Designing a minibinder against a cyclophilin-like protein

The target is a cyclophilin-like domain-containing protein from the Terrabacteria group.

Target sequence, possibly a single domain of that protein: MKVAIGNDNYIIQLVGTKAAQDFTSFMPMTLKLNNFGKNEKISELPGKLDISDSPAGTDAKVGDVDMYAPWGNLAVFIRPIPYSQGLVNLGHIEKNGANWINYSFGTEVHFELT

Starting binder sequence: LSEDMKYFAKNKDFSKATDEELAEFKSLLDEVDELSKALDNGDVDDDEYIRQFVEIKQKMAPLDLKVKPLN

Predicted structure:
């Protein structure tokens, strides 16, 4: 999966779950970034993900692309967080995911299948 | 309102929350905002920020069923 933010390009390596597959069904997609605390960039998803084959929760590393199931939002982590129930990993930004700390609220992110 | 609360107010459905549940959620988001300021001011380091953030999220967990996506 390719991601573009202005002139910056990223690759997401997706996991093989139903939730990740449903996430790909929204592509091509443009989202606006928001912040939640200092740990994550968040945005609304246009639909629900099937989490029936996902673990009940996970930790997150810098560059993890997750969905927080109780609230239904996308969460891209710019700081690590320990195990969180309801957090569903969709994939990981291969390189330079830490650079997402530099994007301001309201920045547009373009997602597309490769 | 905190920046986090502005996001949630715009993007989430609170129709299942009582006034008390909504006030608690707003208070917890204010705690996140104050913790973020503490990190920026150097009053906490990254490890302490993460520990306190997790504690706030744990307090939010009982309210999760009351904060729904609009879609």
């Amino acid at each position: 999966m390719k991601v573009a933010i202005g002139n910056d390009n990223y690759i997401i390596q997706l996991v093989g779950t139903k939730a990740a597959q449903d996430f790909t069904s929204f592509m091509p997609m443009t989202l606006k970034l928001n912040n939640f605390g200092k740990n994550e960039k968040i945005s609304e998803l246009p639909g629900k993900l099937d989490i029936s084959d996902s673990p009940a929760g996970t930790d997150a590393k810098v560059g993890d692309v997750d969905m927080y199931a109780p609230w239904g939002n996308l969460a891209v982590f710019i700081r690590p967080i320990p195990y969180s129930q309801g957090l569903v990993n969709l994939g990981h930004i291969e390189k330079n995911g830490a650079n997402w700390i530099n994007y301001s609220f309201g920045t547009e992110v373009h997602f597309e299948l490769t | 309102l905190s920046e986090d609360m502005k996001y949630f107010a715009k993007n989430k459905d609170f129709s299942k929350a009582t006034d008390e549940e909504l006030a608690e959620f707003k208070s917890l988001l204010d705690e996140v905002d104050e913790l973020s300021k503490a990190l920026d001011n150097g009053d906490v380091d990254d490890d302490e920020y993460i520990r306190q953030f997790v504690e706030i999220k744990q307090k939010m967990a009982p309210l999760d069923l009351k904060v729904k996506p609009l879609n």

All structures here are computed models, and all outcomes are predictions from them rather than measurements.

Step 1. The binder's Ser36 goes to Asp and Asp40 to Lys. Predicted affinity is far lower than for the starting design, which remains the baseline. Both original residues, in helix 2, meet the target's Lys38: Ser36 rests against it and Asp40 forms a salt bridge. The edited binder cannot be placed reliably. Lys40 might repel the target's lysine, but the two edits cannot be judged separately.

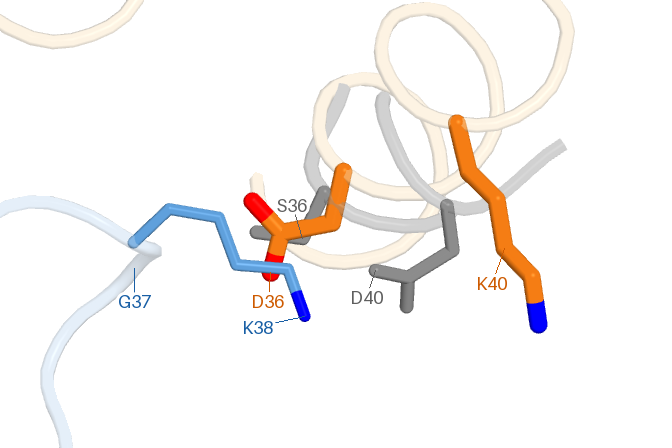
Ser36 to Asp and Asp40 to Lys beside target Gly37 and Lys38, with old side chains gray, new ones orange and target residues blue. These views use one predicted model apiece and draw its polar contacts as dashes; only those that persist from model to model count as bonds in the text.

Step 2. With the binder edits Phe25 to Arg and Ser36 to Gly, the modelled interface deteriorates, so the baseline stays. In helix 2, Phe25 lies against the target's Trp71, whereas Arg25 finds no lasting partner. Gly36, lacking a side chain, only grazes the target's Lys38. Either loss could matter.

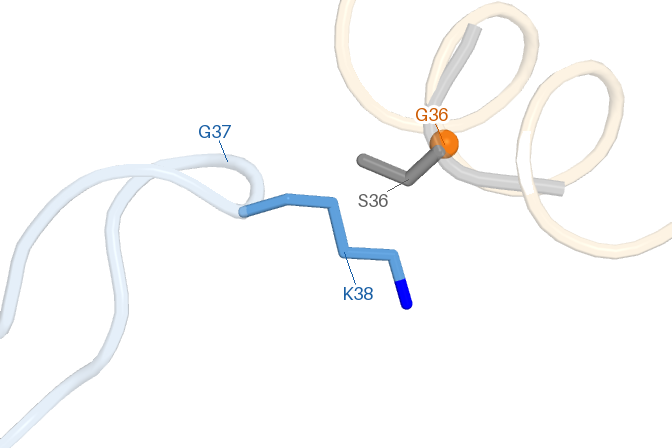
Ser36 to Gly, with target Gly37 and Lys38.

Step 3. Ser36 to Tyr and Asp46 to Gln give a binder that is much less likely to bind, by the model, and neither edit is kept. No reliable complex emerges, so the explanation is tentative. A bulky ring may not fit beside the target's Lys38, and neutral glutamine cannot reproduce the salt bridge from Asp46, in helix 3, to the target's Arg79.

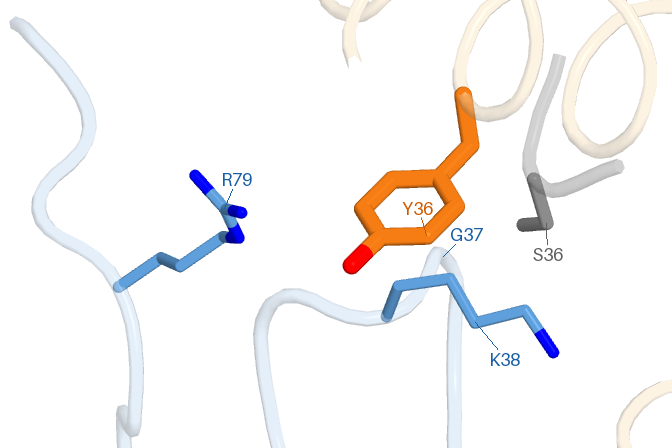
Ser36 to Tyr, with target Gly37, Lys38 and Arg79.

Step 4. The edits are Phe8 to Ala and Asn11 to Gln, in the binder's helix 1. The predicted effect is negative, and both are dropped. Phe8 touches the target's aromatic Phe36 and Trp71, while Ala8 scarcely reaches Phe36. Gln11 stays against the target's Glu44, as Asn11 does. The missing ring is the likelier cause, though it is not tested alone.

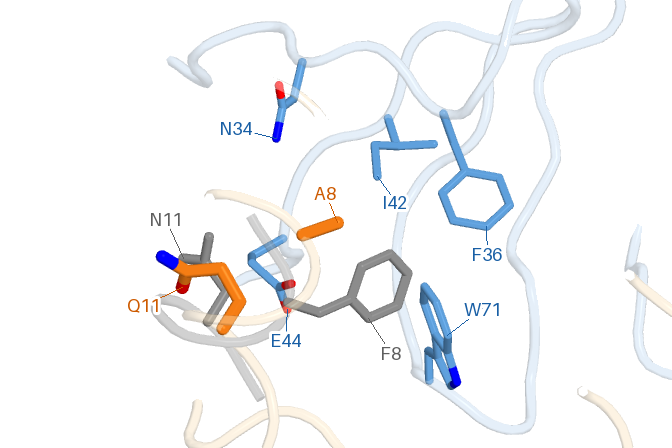
Phe8 to Ala and Asn11 to Gln, with target Asn34, Phe36, Ile42, Glu44 and Trp71.

Step 5. Ala61 goes to Tyr in the binder's helix 3. Predicted affinity is higher, and this design becomes the baseline. Alanine has no consistent contact, but tyrosine reaches Gln85 in a target loop. The binder's Leu65 also meets the target's Pro70, while its Lys57 leaves Trp71. The larger side chain probably helps by covering surface that alanine leaves unused.

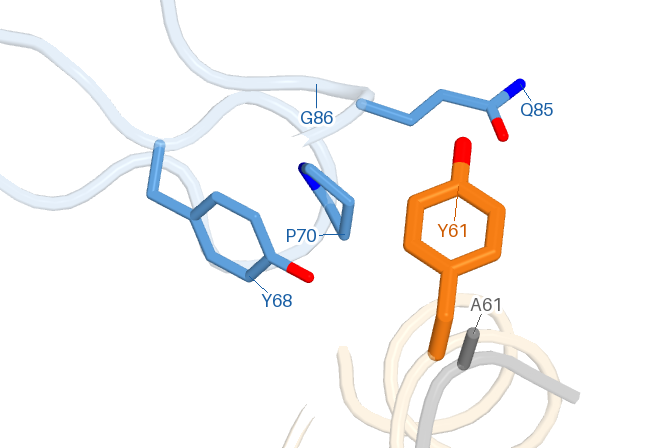
Ala61 to Tyr, with target Tyr68, Pro70, Gln85 and Gly86.

Step 6. After Leu65 to Phe and Pro69 to Ala, near the binder's C-terminus, the modelled interface deteriorates sharply, and the baseline is retained. Leu65 sits against the target's Pro70 and Pro69 against its Trp71. Neither replacement holds a contact, and the binder settles in a different position. These nonpolar contacts may help locate it, with proline also stiffening the tail.

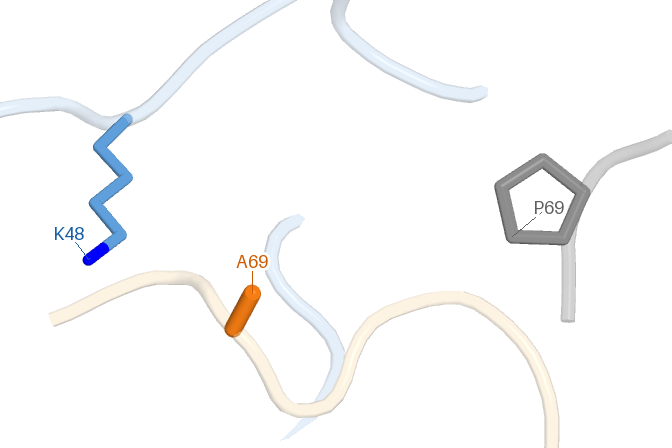
Pro69 to Ala, with target Lys48 and the earlier binder superimposed on the new model.

Step 7. For Asp64 to Tyr, in the binder's helix 3, the predicted effect is strongly negative, so aspartate stays. Asp64 hydrogen bonds to the target's Tyr68 and Trp71. Tyr64 still touches both rings, but hydrogen bonds only to Trp71, through its own backbone. The binder's Lys12 also loses its bond to the Trp71 backbone. A compact hydrogen bond acceptor appears to suit these polar-edged rings better than another aromatic group.

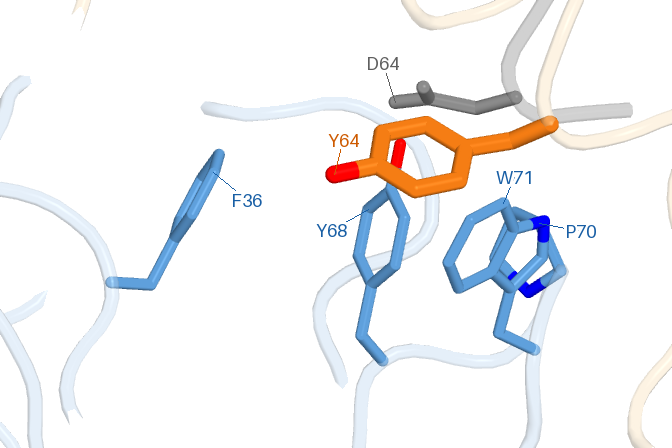
Asp64 to Tyr, with target Phe36, Tyr68, Pro70 and Trp71.

Step 8. The binder takes Phe8 to Arg and Leu29 to Ile. Predicted affinity is much lower, and neither edit carries forward. Arg8 still reaches the target's Phe36 and Trp71, but brings a charge to this hydrophobic patch. Ile29, in helix 2, loses leucine's contact with Phe36, and the binder's Lys12 loses its salt bridge to Glu44. With step 4, this suggests that position 8 prefers a large nonpolar group, although both tests include another edit.

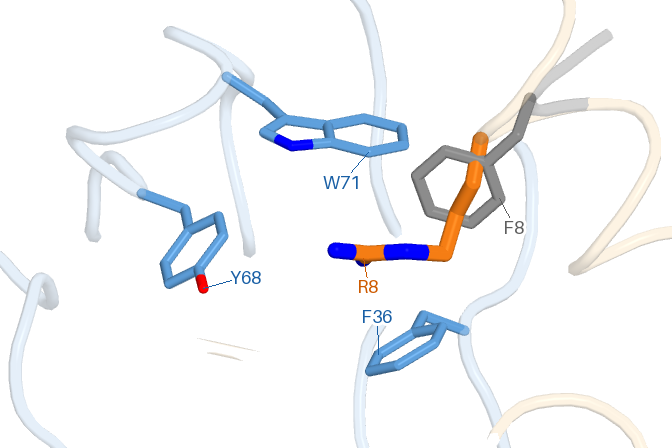
Phe8 to Arg, with target Phe36, Tyr68 and Trp71.

Step 9. Leu39 to Glu, in helix 2, makes the binder less likely to bind, by the model, and leucine stays. Glu39 keeps the contact with the target's Lys38 and adds a salt bridge to its Arg79. However, the binder's Tyr7 loses its contact with Ile42 and its hydrogen bond to Glu44. A new charge pair need not be a net gain, perhaps because glutamate must shed water and covers the lysine's carbon chain less well.

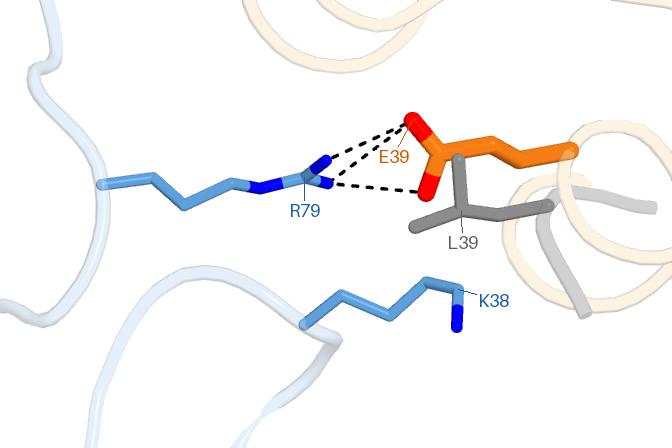
Leu39 to Glu, with target Lys38 and Arg79.

Step 10. Leu29 goes to Arg and Phe53 to Asn in the binder. The predicted effect is negative, leaving the baseline unchanged. Both original side chains touch the target's Phe36, and both replacements leave it. Arg29 meets the target's Trp71 instead, and Asn53, in helix 3, hydrogen bonds to its Asn39. The new contacts seem a poor exchange for hydrophobic cover over Phe36.

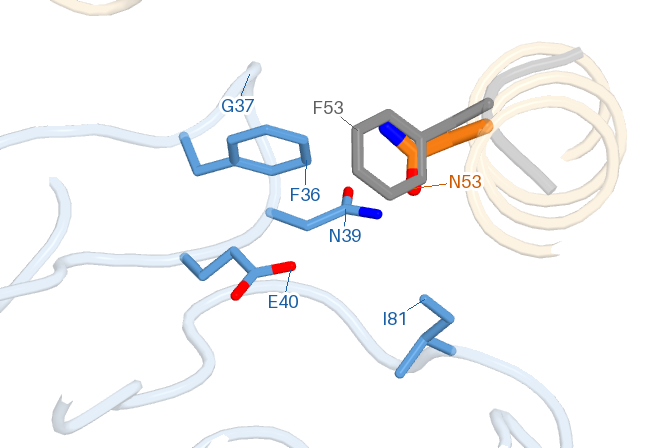
Phe53 to Asn, with target Phe36, Gly37, Asn39, Glu40 and Ile81.

Step 11. With Asp4 to Glu and Met5 to Phe, in the binder's helix 1, the modelled interface improves, and both edits enter the baseline. Glu4 keeps aspartate's contact with the target's Phe36 and adds a hydrogen bond to the Gly37 backbone. Neither methionine nor phenylalanine at position 5 engages the target consistently. The binder's Tyr7 and Lys12 gain hydrogen bonds to the target's Asn73, so the helix may be better seated. Neither edit can be credited alone.

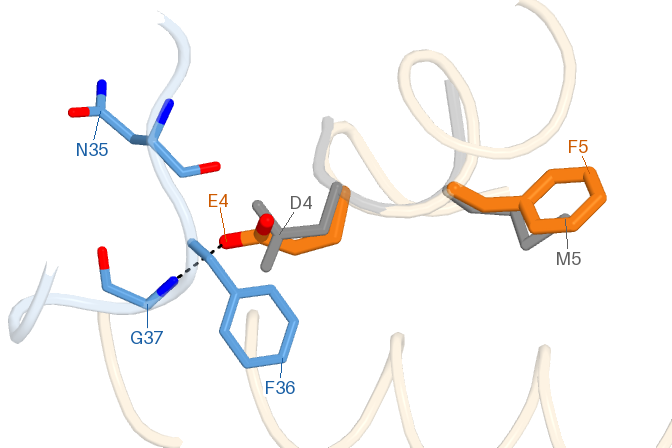
Asp4 to Glu and Met5 to Phe, with target Asn35, Phe36 and Gly37.

Step 12. The binder edits are Lys12 to Asn and Val32 to Ile. Predicted affinity is far lower, and both are discarded. From the loop after helix 1, Lys12 forms a salt bridge with the target's Glu44 and hydrogen bonds to Asn73 and the Trp71 backbone. Short, neutral Asn12 keeps none of these, and the binder's Tyr7 also leaves Glu44 and Asn73. Ile32, in helix 2, reaches the target's Phe36 better than valine does, which apparently cannot compensate.

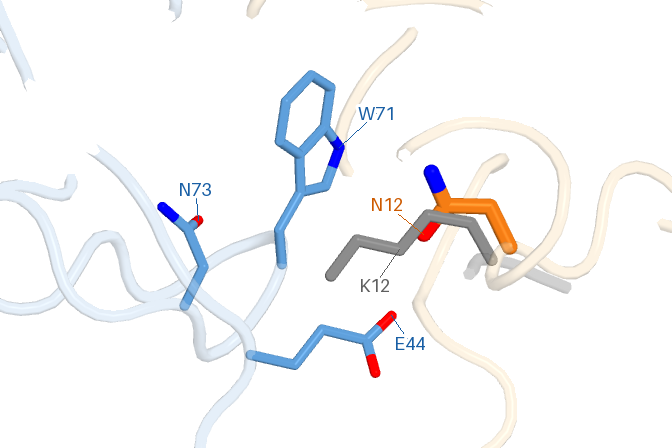
Lys12 to Asn, with target Glu44, Trp71 and Asn73.

Step 13. Glu4 to Val leaves the binder's predicted affinity about the same, and the baseline keeps glutamate. Valine still touches the target's Phe36, but its side chain cannot hydrogen bond to Gly37. That bond therefore looks dispensable and is unlikely to be the whole explanation for step 11.

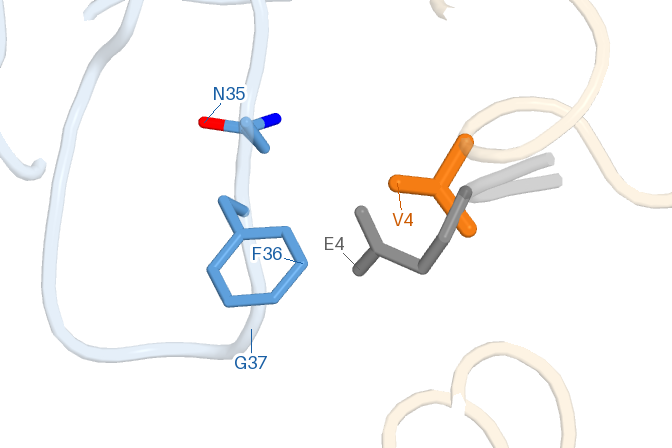
Glu4 to Val, with target Asn35, Phe36 and Gly37.

Step 14. When the binder's Ser36 goes to Asp and Asp46 to Glu, the modelled interface deteriorates greatly, so the baseline stands. Glu46 preserves the salt bridge to the target's Arg79, and Asp36 touches Gly37 as well as Lys38. The losses lie elsewhere: the binder's Glu4 loses contact with Phe36, and its Tyr7 no longer bonds to Asn73. The edited residues' own contacts do not explain the result.

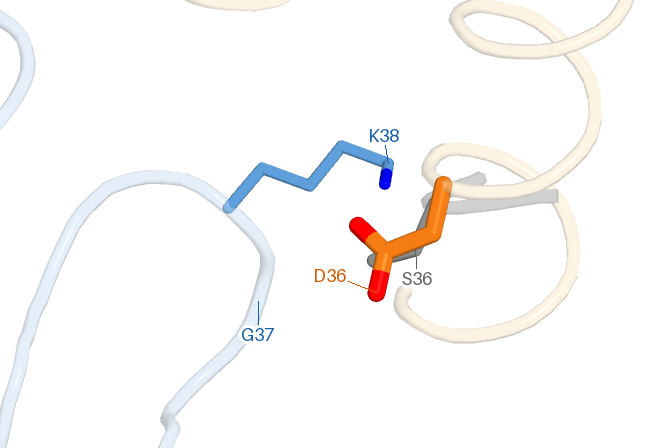
Ser36 to Asp, with target Gly37 and Lys38.

Step 15. The edit is Ser36 to Asp alone. The binder is far less likely to bind, by the model, and serine stays. Asp36 again meets the target's Gly37 and Lys38 without forming a salt bridge, while the binder's Tyr7 and Lys12 lose their bonds to Asn73. This edit could thus account for much of steps 1 and 14. Pressing an unpaired carboxylate against the target loop may be costly.

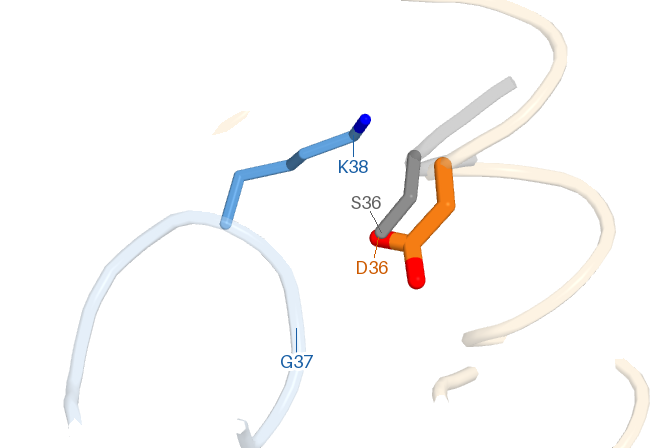
Ser36 to Asp as a single edit, with target Gly37 and Lys38.

Step 16. Lys57 to Thr, in the binder's helix 3, has a large negative predicted effect and is not kept. Both residues touch the target's Phe36, so the local contacts say little. Elsewhere, the binder's bonds to Asn73 disappear and its Val67 leaves Trp71. Threonine is short, branched and less favorable in helices, so it may subtly alter how the binder sits.

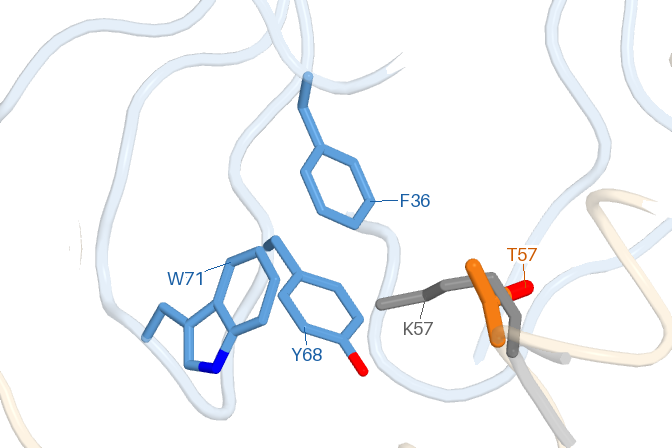
Lys57 to Thr, with target Phe36, Tyr68 and Trp71.

Step 17. The binder's Lys12 goes to Asn and Val54 to Met. Predicted affinity is much lower, and the baseline remains. Met54, in helix 3, touches the target's Pro82 just as valine does. Asn12 merely brushes the target's Trp71, and the binder's Tyr7 again detaches from Glu44 and Asn73. The same pattern appears in step 12 with a different accompanying edit, which points to the loss of lysine.

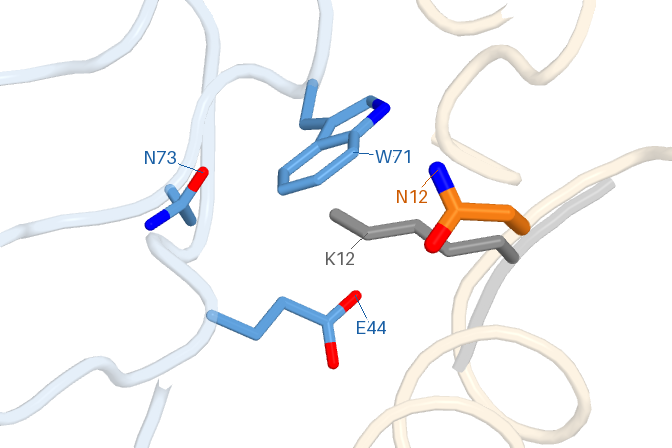
Lys12 to Asn, with target Glu44, Trp71 and Asn73.

Step 18. With Lys12 to Arg and Asn71 to Tyr in the binder, the modelled interface deteriorates severely, and neither edit is adopted. Arg12 keeps the hydrogen bond to the target's Trp71 backbone but misses Glu44 and Asn73. At the binder's C-terminus, asparagine only skims the target's Leu45 and Pro46, whereas tyrosine lies against Lys48. Positive charge alone may be insufficient at position 12, though the tyrosine could also be responsible.

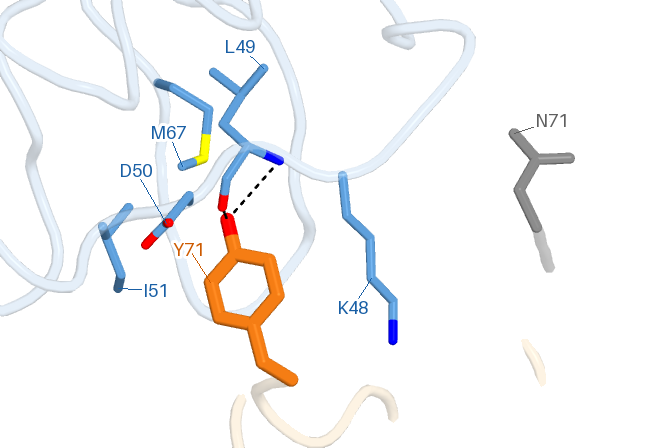
Asn71 to Tyr, with target Lys48, Leu49, Asp50, Ile51 and Met67 and the earlier binder superimposed on the new model.

The best design overall is the baseline from step 11, carrying Asp4 to Glu, Met5 to Phe and Ala61 to Tyr. Its predicted affinity is far higher than the starting design's, and its interface is modelled with confidence.

Final binder sequence: LSEEFKYFAKNKDFSKATDEELAEFKSLLDEVDELSKALDNGDVDDDEYIRQFVEIKQKMYPLDLKVKPLN

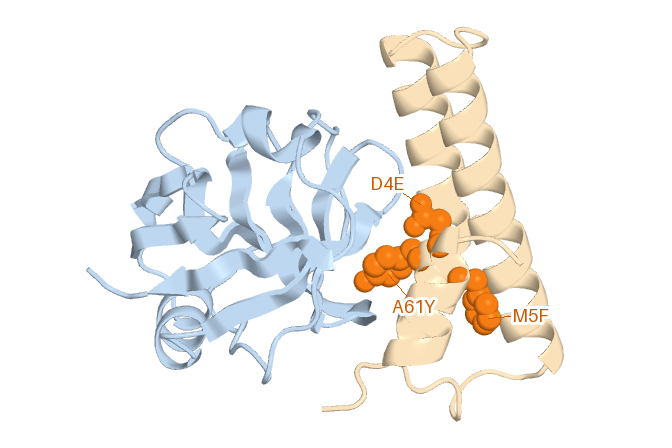
The whole final complex, with the target pale blue, the binder pale orange and side chains that differ from the start as orange spheres.

Against this target, the predictions favor hydrophobic cover over its Phe36 and Trp71, supplied by the binder's Phe8, Phe25, Leu29, Phe53, Met60, Val67 and Pro69. They also favor Tyr61 extending the interface to the target's Pro70 and Gln85, with Leu65 alongside. Glu4 and Phe5 are favored as a pair, although position 4 also accepts valine.

Around this patch, the preferred polar partners are specific. The binder's Lys12 and Tyr7 engage the target's Glu44 and Asn73, and its Asp64 hydrogen bonds to Tyr68 and Trp71. The acidic Asp40 and Asp46 pair with the target's Lys38 and Arg79, while small, neutral Ser36 and nonpolar Leu39 rest against Lys38.

The clearest edits to avoid, each tested alone, are aspartate at binder position 36, glutamate at 39, threonine at 57 and tyrosine at 64. Paired edits also argue against replacing Lys12 or putting small or polar residues in the hydrophobic cover. Overall, the predictions favor reaching unused target surface while preserving the existing hydrophobic contacts and polar network.